**Engineer:** The target is 6-phosphogluconolactonase from unclassified Candidatus Eisenbacteria.

Target sequence: MPAHVFEDADALAAAAAERVVAAAGEAIAARGRFDLGLSGGTTPAGLYRRLGGAWRERVDWGRVRVWFADERAVPPGDPQSAFRLARETLIDPAGVPARNVHRMKGEYPDLAVAVAEYEAHLVAPLDLLVLGVGPDGHTASLFPGSPLLAERSRRVGLVEDSPKPPPRRITVTPRVLDEARVVLVLATGPEKAAAVARALEGEAAPNEVPARLVRGRDWYIDRAAASGLRRAG

Starting minibinder sequence: GLTPKERLKEIKDVVVEALARQTKNIMEFIERVEAGELPHLSEEEAEEELKGREEFKQIILDLINELMAMIAAAP

Predicted starting complex, target first:
Amino acid sequence: MPAHVFEDADALAAAAAERVVAAAGEAIAARGRFDLGLSGGTTPAGLYRRLGGAWRERVDWGRVRVWFADERAVPPGDPQSAFRLARETLIDPAGVPARNVHRMKGEYPDLAVAVAEYEAHLVAPLDLLVLGVGPDGHTASLFPGSPLLAERSRRVGLVEDSPKPPPRRITVTPRVLDEARVVLVLATGPEKAAAVARALEGEAAPNEVPARLVRGRDWYIDRAAASGLRRAG
Amino acid sequence: GLTPKERLKEIKDVVVEALARQTKNIMEFIERVEAGELPHLSEEEAEEELKGREEFKQIILDLINELMAMIAAAP
Repeated sequence: MPAHVFEDADALAAAAAERVVAAAGEAIAARGRFDLGLSGGTTPAGLYRRLGGAWRERVDWGRVRVWFADERAVPPGDPQSAFRLARETLIDPAGVPARNVHRMKGEYPDLAVAVAEYEAHLVAPLDLLVLGVGPDGHTASLFPGSPLLAERSRRVGLVEDSPKPPPRRITVTPRVLDEARVVLVLATGPEKAAAVARALEGEAAPNEVPARLVRGRDWYIDRAAASGLRRAG
Repeated sequence: GLTPKERLKEIKDVVVEALARQTKNIMEFIERVEAGELPHLSEEEAEEELKGREEFKQIILDLINELMAMIAAAP
């Protein structure tokens, strides 16, 4: 599938919100619920603000379960927490029932316990997974060279040595990316242009460019992030 | 044989498996309530049952934390 290129971050966020609304309607009609996976970051935050704001009435949030693609090893109130971002921009404004919110417990003293707990919850494919892309080509907390890129059995893994601070993180694995019904990959800004080009038009293996794991999924990018693409534009 | 630290780590692994099972138990209970499979339970009764399951999960978590402290102190 070709990338969807938008004039700017605002146009991207509106289009991504429409995509989420459509997927939610389809999942609820088919299965009675919508399992939504979230990432942190500035581009996904724009999407969440729209879903928790003007789009709030377009989704039956009582039937939504919220999951996370990754989390930093910080308390849930920390400014770096993906959960805090989602709570403030979407979960609380939309009124998602607390029992339906499945955060990764980054504050646990033993993160292997947090991983085991989360994997016990996450037993079915996500209906839609929101991902970003880092300048180094990572997605979720699946970094270049990570042994987790070869994980084919477990759905959740522990990152001990992230090249970006903080070094410890909990992440979904390639299995979850593969199983997700819809994967929505968001990238904005010129600093993402090289990573986007390598992911969509490059020849490297996912071990070198992890975002290539999702290169065939739904990419929503702004004009600046698309500036390195040769074929798209 | 195993050292005391190694034995404690084996015990912790078993308790972590119990945590995983209790976590699944809670999830399955919620799904059955939402699917209407437990019609004899009122909303209040379902909430009280869920509370008990969450309290037991917390006991398992507390035990894991205690085992971690013992492992850290073991030679």

**Analyst:** Every structure, and every gain, loss or tie in binding, is computed rather than measured.

**Engineer:** The first candidate puts aspartate in place of the binder's Lys12, which forms a salt bridge from helix 1 to the target's Asp110. Would binding get stronger?

**Analyst:** No, it is predicted to weaken, and no reliable bound arrangement emerges. An attraction probably becomes a repulsion between two acids. The starting design remains our reference.

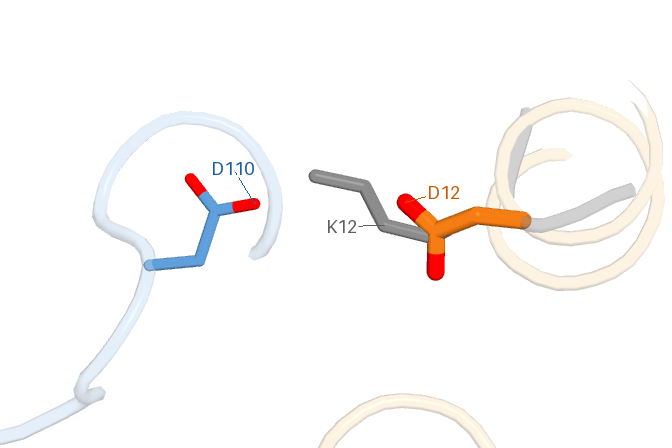
Aspartate (orange) in place of Lys12 (gray), overlaid on the reference pose, with the target's Asp110 in blue. The close-ups each come from a single predicted structure, whose polar contacts are dashed; only those that persist from model to model count as bonds in the text.

**Engineer:** Give me a verdict on arginine in place of Glu34, the helix 1 residue that pairs with the target's Arg99: tighter, looser or the same?

**Analyst:** Looser, by prediction, with the binder's placement uncertain. Arginine would face another positive charge, which likely explains the loss.

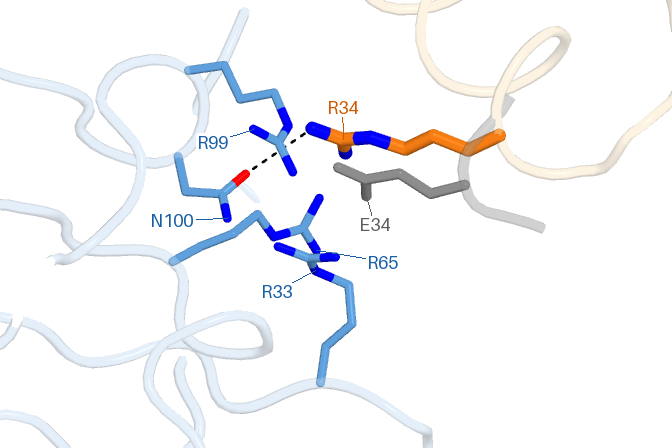
Arginine in place of Glu34, with target residues Arg33, Arg65, Arg99 and Asn100.

**Engineer:** One turn back, the binder's Glu31 lies against the target's Arg65 and forms a salt bridge with it. Does alanine there retain less affinity than the reference?

**Analyst:** Yes, it is expected to retain less. Its contacts can't be read reliably, but alanine is short and neutral, so it presumably gives up both the packing and the charge pair.

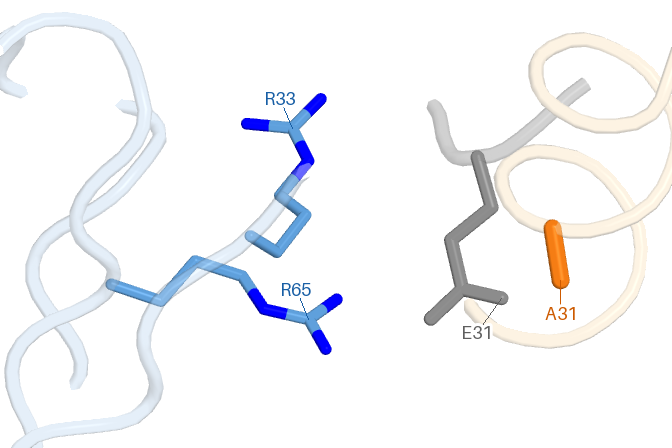
Alanine in place of Glu31, with the target's Arg33 and Arg65.

**Engineer:** Ala20, in the binder's first helix, only grazes the target's Ala116 and Ala120. Would tryptophan in its place strengthen binding?

**Analyst:** No, modelled binding weakens, and the complex is poorly defined. The large, rigid ring may not fit so close to the target's helix.

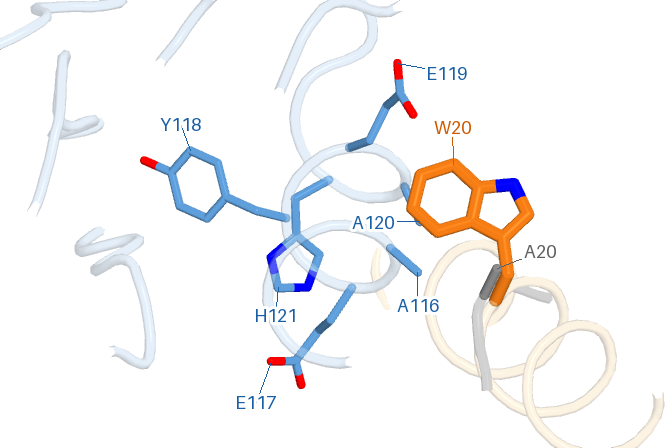
Tryptophan in place of Ala20, overlaid on the reference pose, with target residues Ala116 through His121.

**Engineer:** On the binder's helix 2, Leu61 rests against the target's Tyr108. Is aspartate in its place tighter, looser or the same?

**Analyst:** Looser in the predictions, with no dependable placement. Leucine offers the aromatic ring a nonpolar surface, whereas aspartate would likely pay to shed its water and get little back.

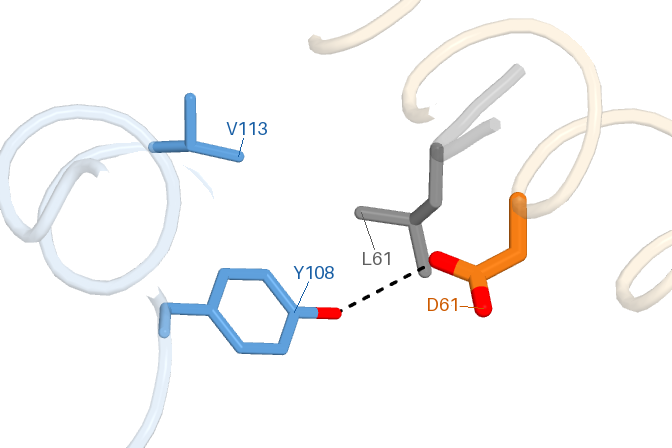
Aspartate in place of Leu61, with the target's Tyr108 and Val113.

**Engineer:** Lys57, on the same binder helix, touches the target's Glu117 and forms a salt bridge with it, but sits near the target's positive Lys105. Does histidine in its place cost affinity?

**Analyst:** No, computed affinity is about the same. Histidine hydrogen-bonds to Glu117, as the binder's Thr23 now does too, while Thr23 loses contact with the target's Ala120. The new bonds and reduced repulsion may offset the lost salt bridge. The substitution isn't carried forward.

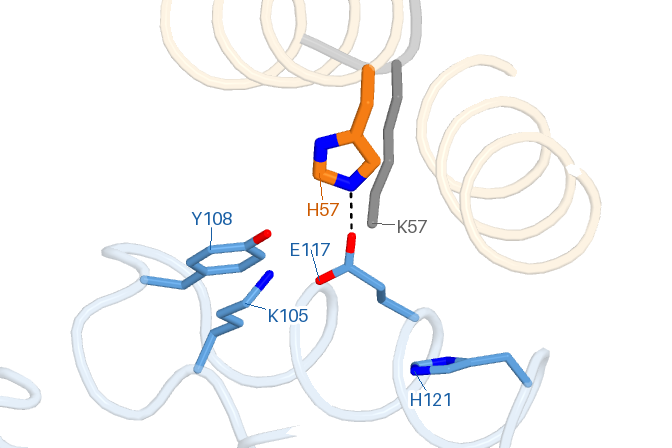
Histidine in place of Lys57, with target residues Lys105, Tyr108, Glu117 and His121.

**Engineer:** In the reference, that Thr23 nestles against the target's Glu117, Ala120 and His121. If the binder carried tyrosine there, would it bind more strongly?

**Analyst:** No, the prediction is weaker binding, without a clear docking position. A spot that accommodates threonine may be too cramped for an aromatic ring.

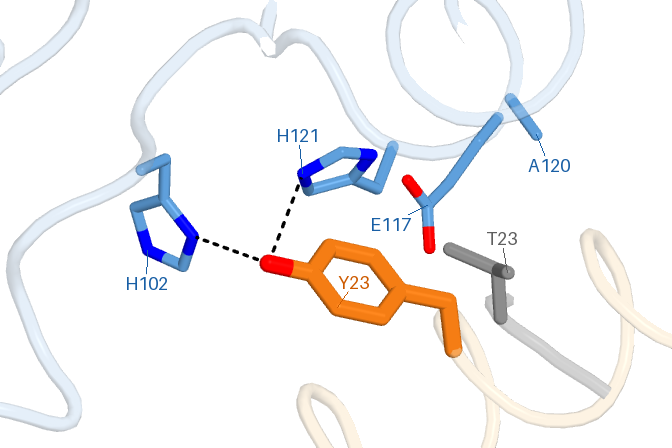
Tyrosine in place of Thr23, with the target's His102, Glu117, Ala120 and His121.

**Engineer:** Back to the binder's Ala20 and its faint contact with the target's Ala116 and Ala120. What is the verdict on aspartate?

**Analyst:** Much looser, as modelled. There are no trustworthy contacts to explain it. Possibly the short side chain holds its charge against those nonpolar alanines, and aspartate is also a poor helix former.

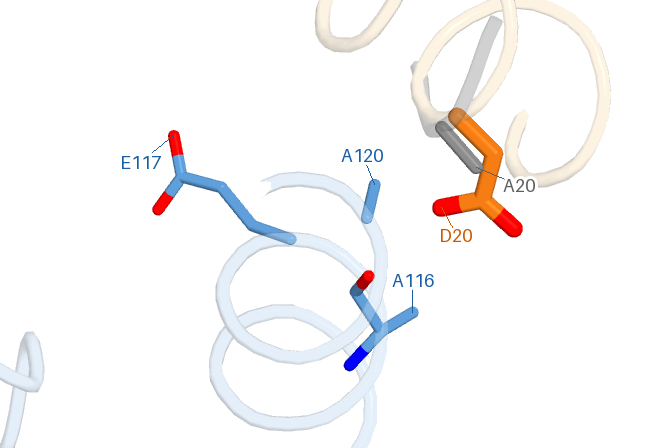
Aspartate in place of Ala20, overlaid on the reference pose, with the target's Ala116, Glu117 and Ala120.

**Engineer:** Does glutamate in place of the same lightly touching Ala20 retain less affinity than the reference?

**Analyst:** No, predicted affinity is roughly unchanged. Glutamate lies against the target's Ala116, so negative charge alone seems not to be aspartate's problem. The longer chain suits a helix better and may let the charge reach water. The reference keeps alanine.

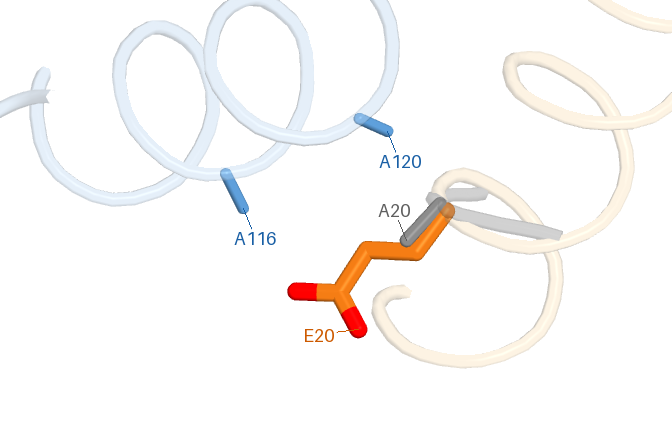
Glutamate in place of Ala20, with the target's Ala116 and Ala120.

**Engineer:** Met68, on the binder's helix 2, leans on a target loop at Pro109 and Asp110. Would lysine in its place improve binding?

**Analyst:** No, binding is expected to weaken, and the bound geometry is unresolved. Lysine could in principle pair with Asp110, but methionine's uncharged packing appears to be worth more.

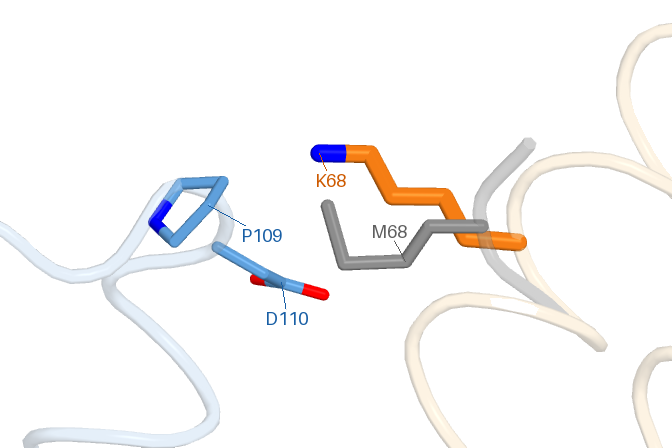
Lysine in place of Met68, with the target's Pro109 and Asp110.

**Engineer:** Take histidine in place of the binder's Lys12, the salt-bridge partner of the target's Asp110. Tighter, looser or the same?

**Analyst:** The computed verdict is looser, with no convincing fit. Histidine is shorter and mostly neutral. Taken with the aspartate result, this suggests the position needs a positive charge with reach.

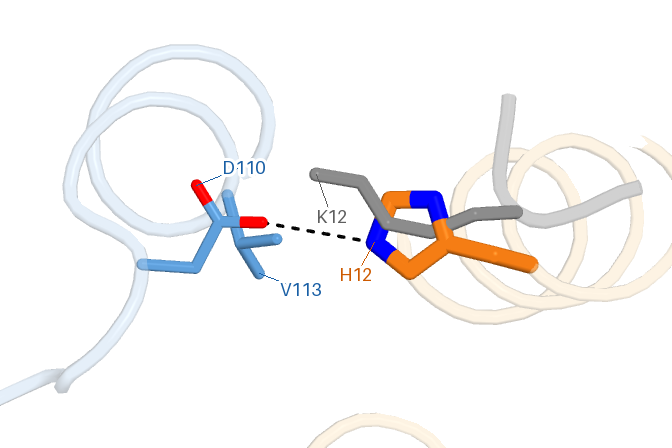
Histidine in place of Lys12, with the target's Asp110 and Val113.

**Engineer:** Does the binder lose affinity with lysine in place of Glu31, which pairs with the target's Arg65?

**Analyst:** Yes, predicted affinity falls, and where the binder sits is unclear. Like alanine, lysine gives up the acid that Arg65 seems to favor, and it may add repulsion.

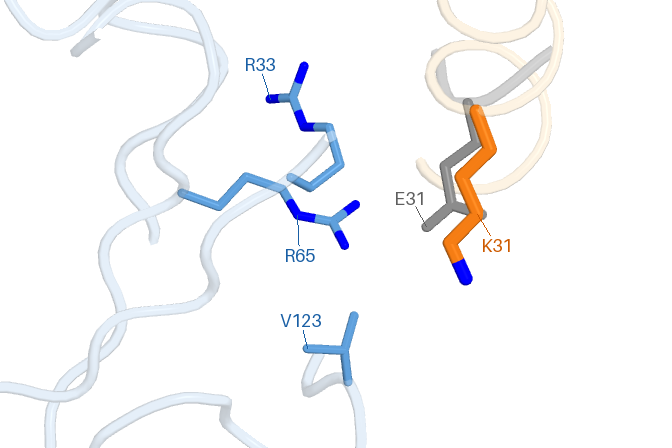
Lysine in place of Glu31, with target residues Arg33, Arg65 and Val123.

**Engineer:** Met27, on the binder's helix 1, contacts Trp67 on a target strand. Would phenylalanine in its place make binding stronger?

**Analyst:** Yes, it is predicted to get stronger. The ring keeps the Trp67 contact and also reaches the target's Arg65, His102, His121 and Val123. Its broad, flat face probably fills this patch better than slender methionine. This candidate becomes the reference.

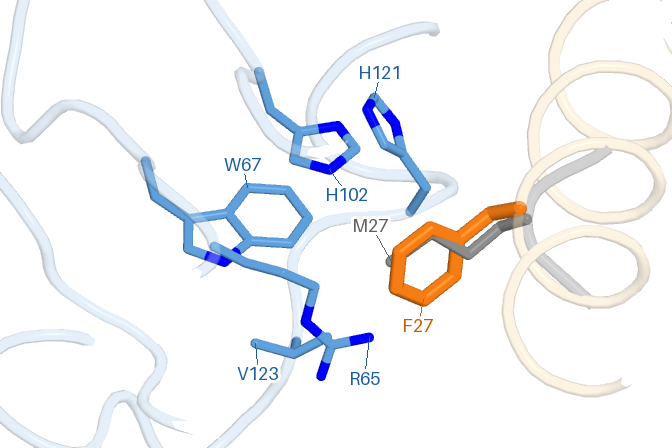
Phenylalanine in place of Met27, with the target's Arg65, Trp67, His102, His121 and Val123.

**Engineer:** Val16, on that same binder helix, just brushes the target's Val113 and Ala116. Your verdict on phenylalanine there?

**Analyst:** Far looser than the new reference, by prediction. With no credible complex the cause is uncertain, but the ring may wedge the two helices apart.

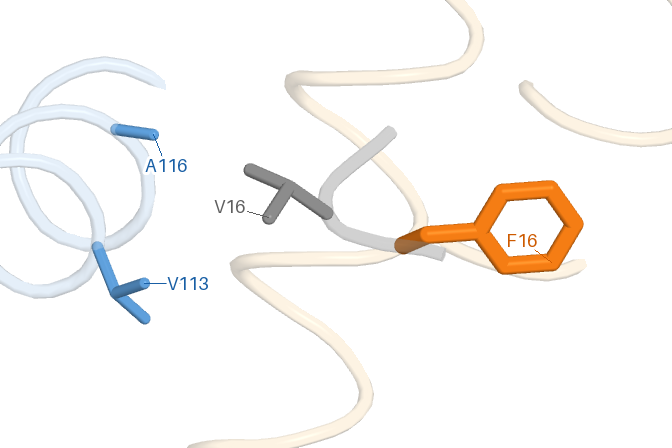
Phenylalanine in place of Val16, with the target's Val113 and Ala116.

**Engineer:** A turn along, the binder's Leu19 makes only marginal contact with the target's Val113 and Glu117. Does alanine in its place retain less affinity?

**Analyst:** Yes, modelled affinity drops, and the placement becomes doubtful. Leucine may shield the interface or support the binder's own helices more than its sparse contacts suggest.

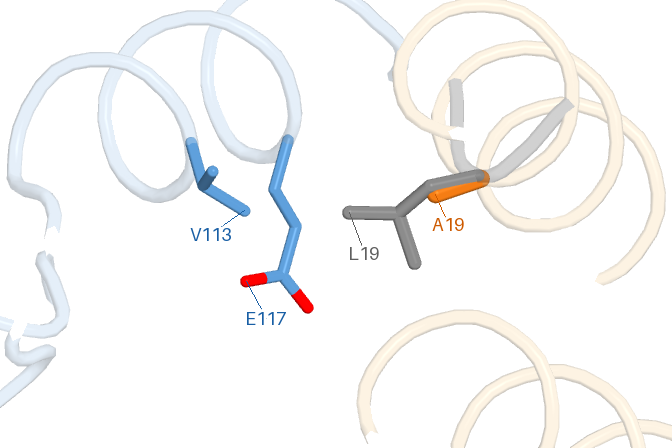
Alanine in place of Leu19, overlaid on the reference pose, with the target's Val113 and Glu117.

**Engineer:** In the current reference, the binder's Met68 rests on the target's Asp110. Would phenylalanine there strengthen binding?

**Analyst:** No, computed binding weakens sharply, leaving no reliable contacts to inspect. Since lysine also loses ground, this loop may need a partner that is both flexible and nonpolar.

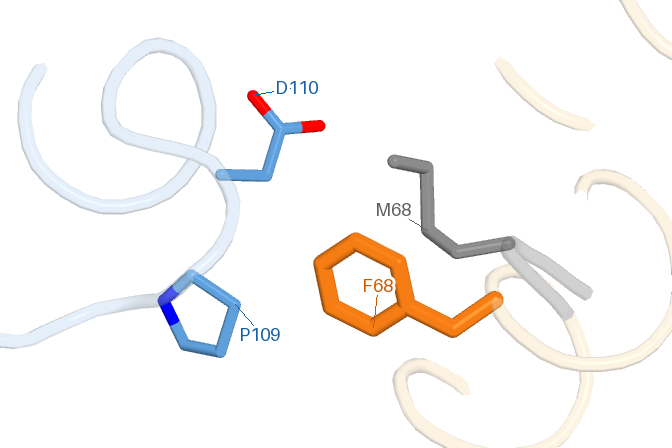
Phenylalanine in place of Met68, overlaid on the reference pose, with the target's Pro109 and Asp110.

**Engineer:** Consider phenylalanine in place of the binder's Leu19, which skims the target's Val113 and Glu117. Tighter, looser or the same?

**Analyst:** Much tighter, according to the predictions. The ring settles against both residues and adds the target's Tyr108. It likely fills space that leucine only partly occupies, which also fits the loss with alanine. This substitution is kept.

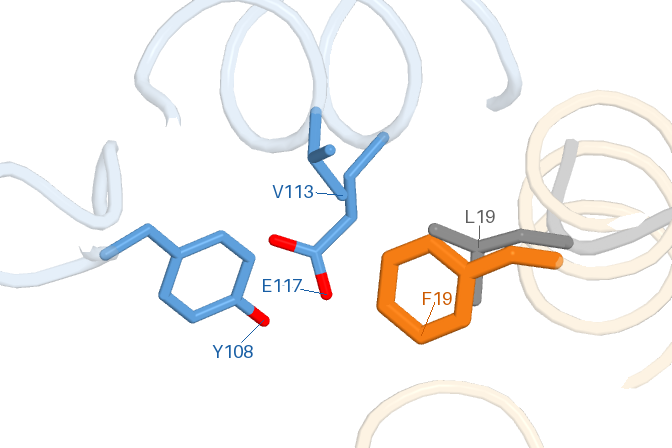
Phenylalanine in place of Leu19, with the target's Tyr108, Val113 and Glu117.

**Engineer:** Which design is best overall?

**Analyst:** The one with phenylalanine in place of both Leu19 and Met27, predicted to bind far better than the start.

Its sequence: GLTPKERLKEIKDVVVEAFARQTKNIFEFIERVEAGELPHLSEEEAEEELKGREEFKQIILDLINELMAMIAAAP

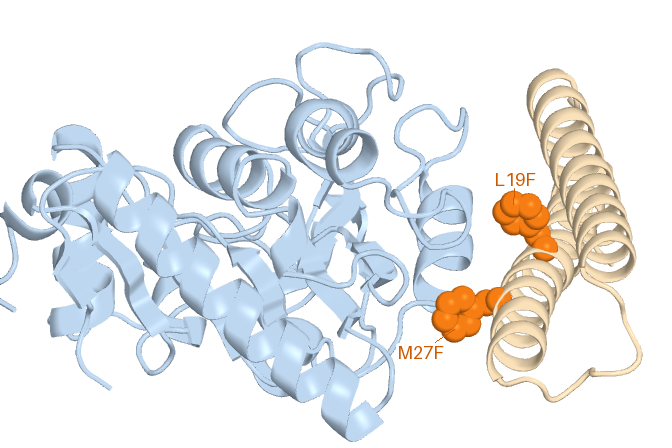
The final complex, with the target pale blue, the binder pale orange, and the binder's substituted Phe19 and Phe27 as orange spheres.

**Engineer:** So what does this target want from a binder?

**Analyst:** The predictions favor aromatic rings at two sites on binder helix 1: position 19, against the target's Tyr108, Val113 and Glu117, and position 27, in the patch around the target's Trp67. Flanking these, they favor matched charges, with the binder's Lys12, Glu31 and Glu34 paired with the target's Asp110, Arg65 and Arg99, respectively.

On helix 2, they favor keeping nonpolar Leu61 against the target's Tyr108 and flexible Met68 against its Pro109 and Asp110. The binder's Ile30 and Ile64 also touch the target, at Arg99 and Val113, though no candidate tests them. Position 57 accepts lysine or histidine as a partner for the target's Glu117, and position 20 accepts alanine or glutamate.

The predictions argue against disturbing the flanking charge pairs, putting charge at binder positions 61 or 68, shrinking position 19, or placing aspartate at 20. The aromatics tried at 16, 20, 23 and 68 all lower predicted binding, so a ring seems to help only where the target has room for it.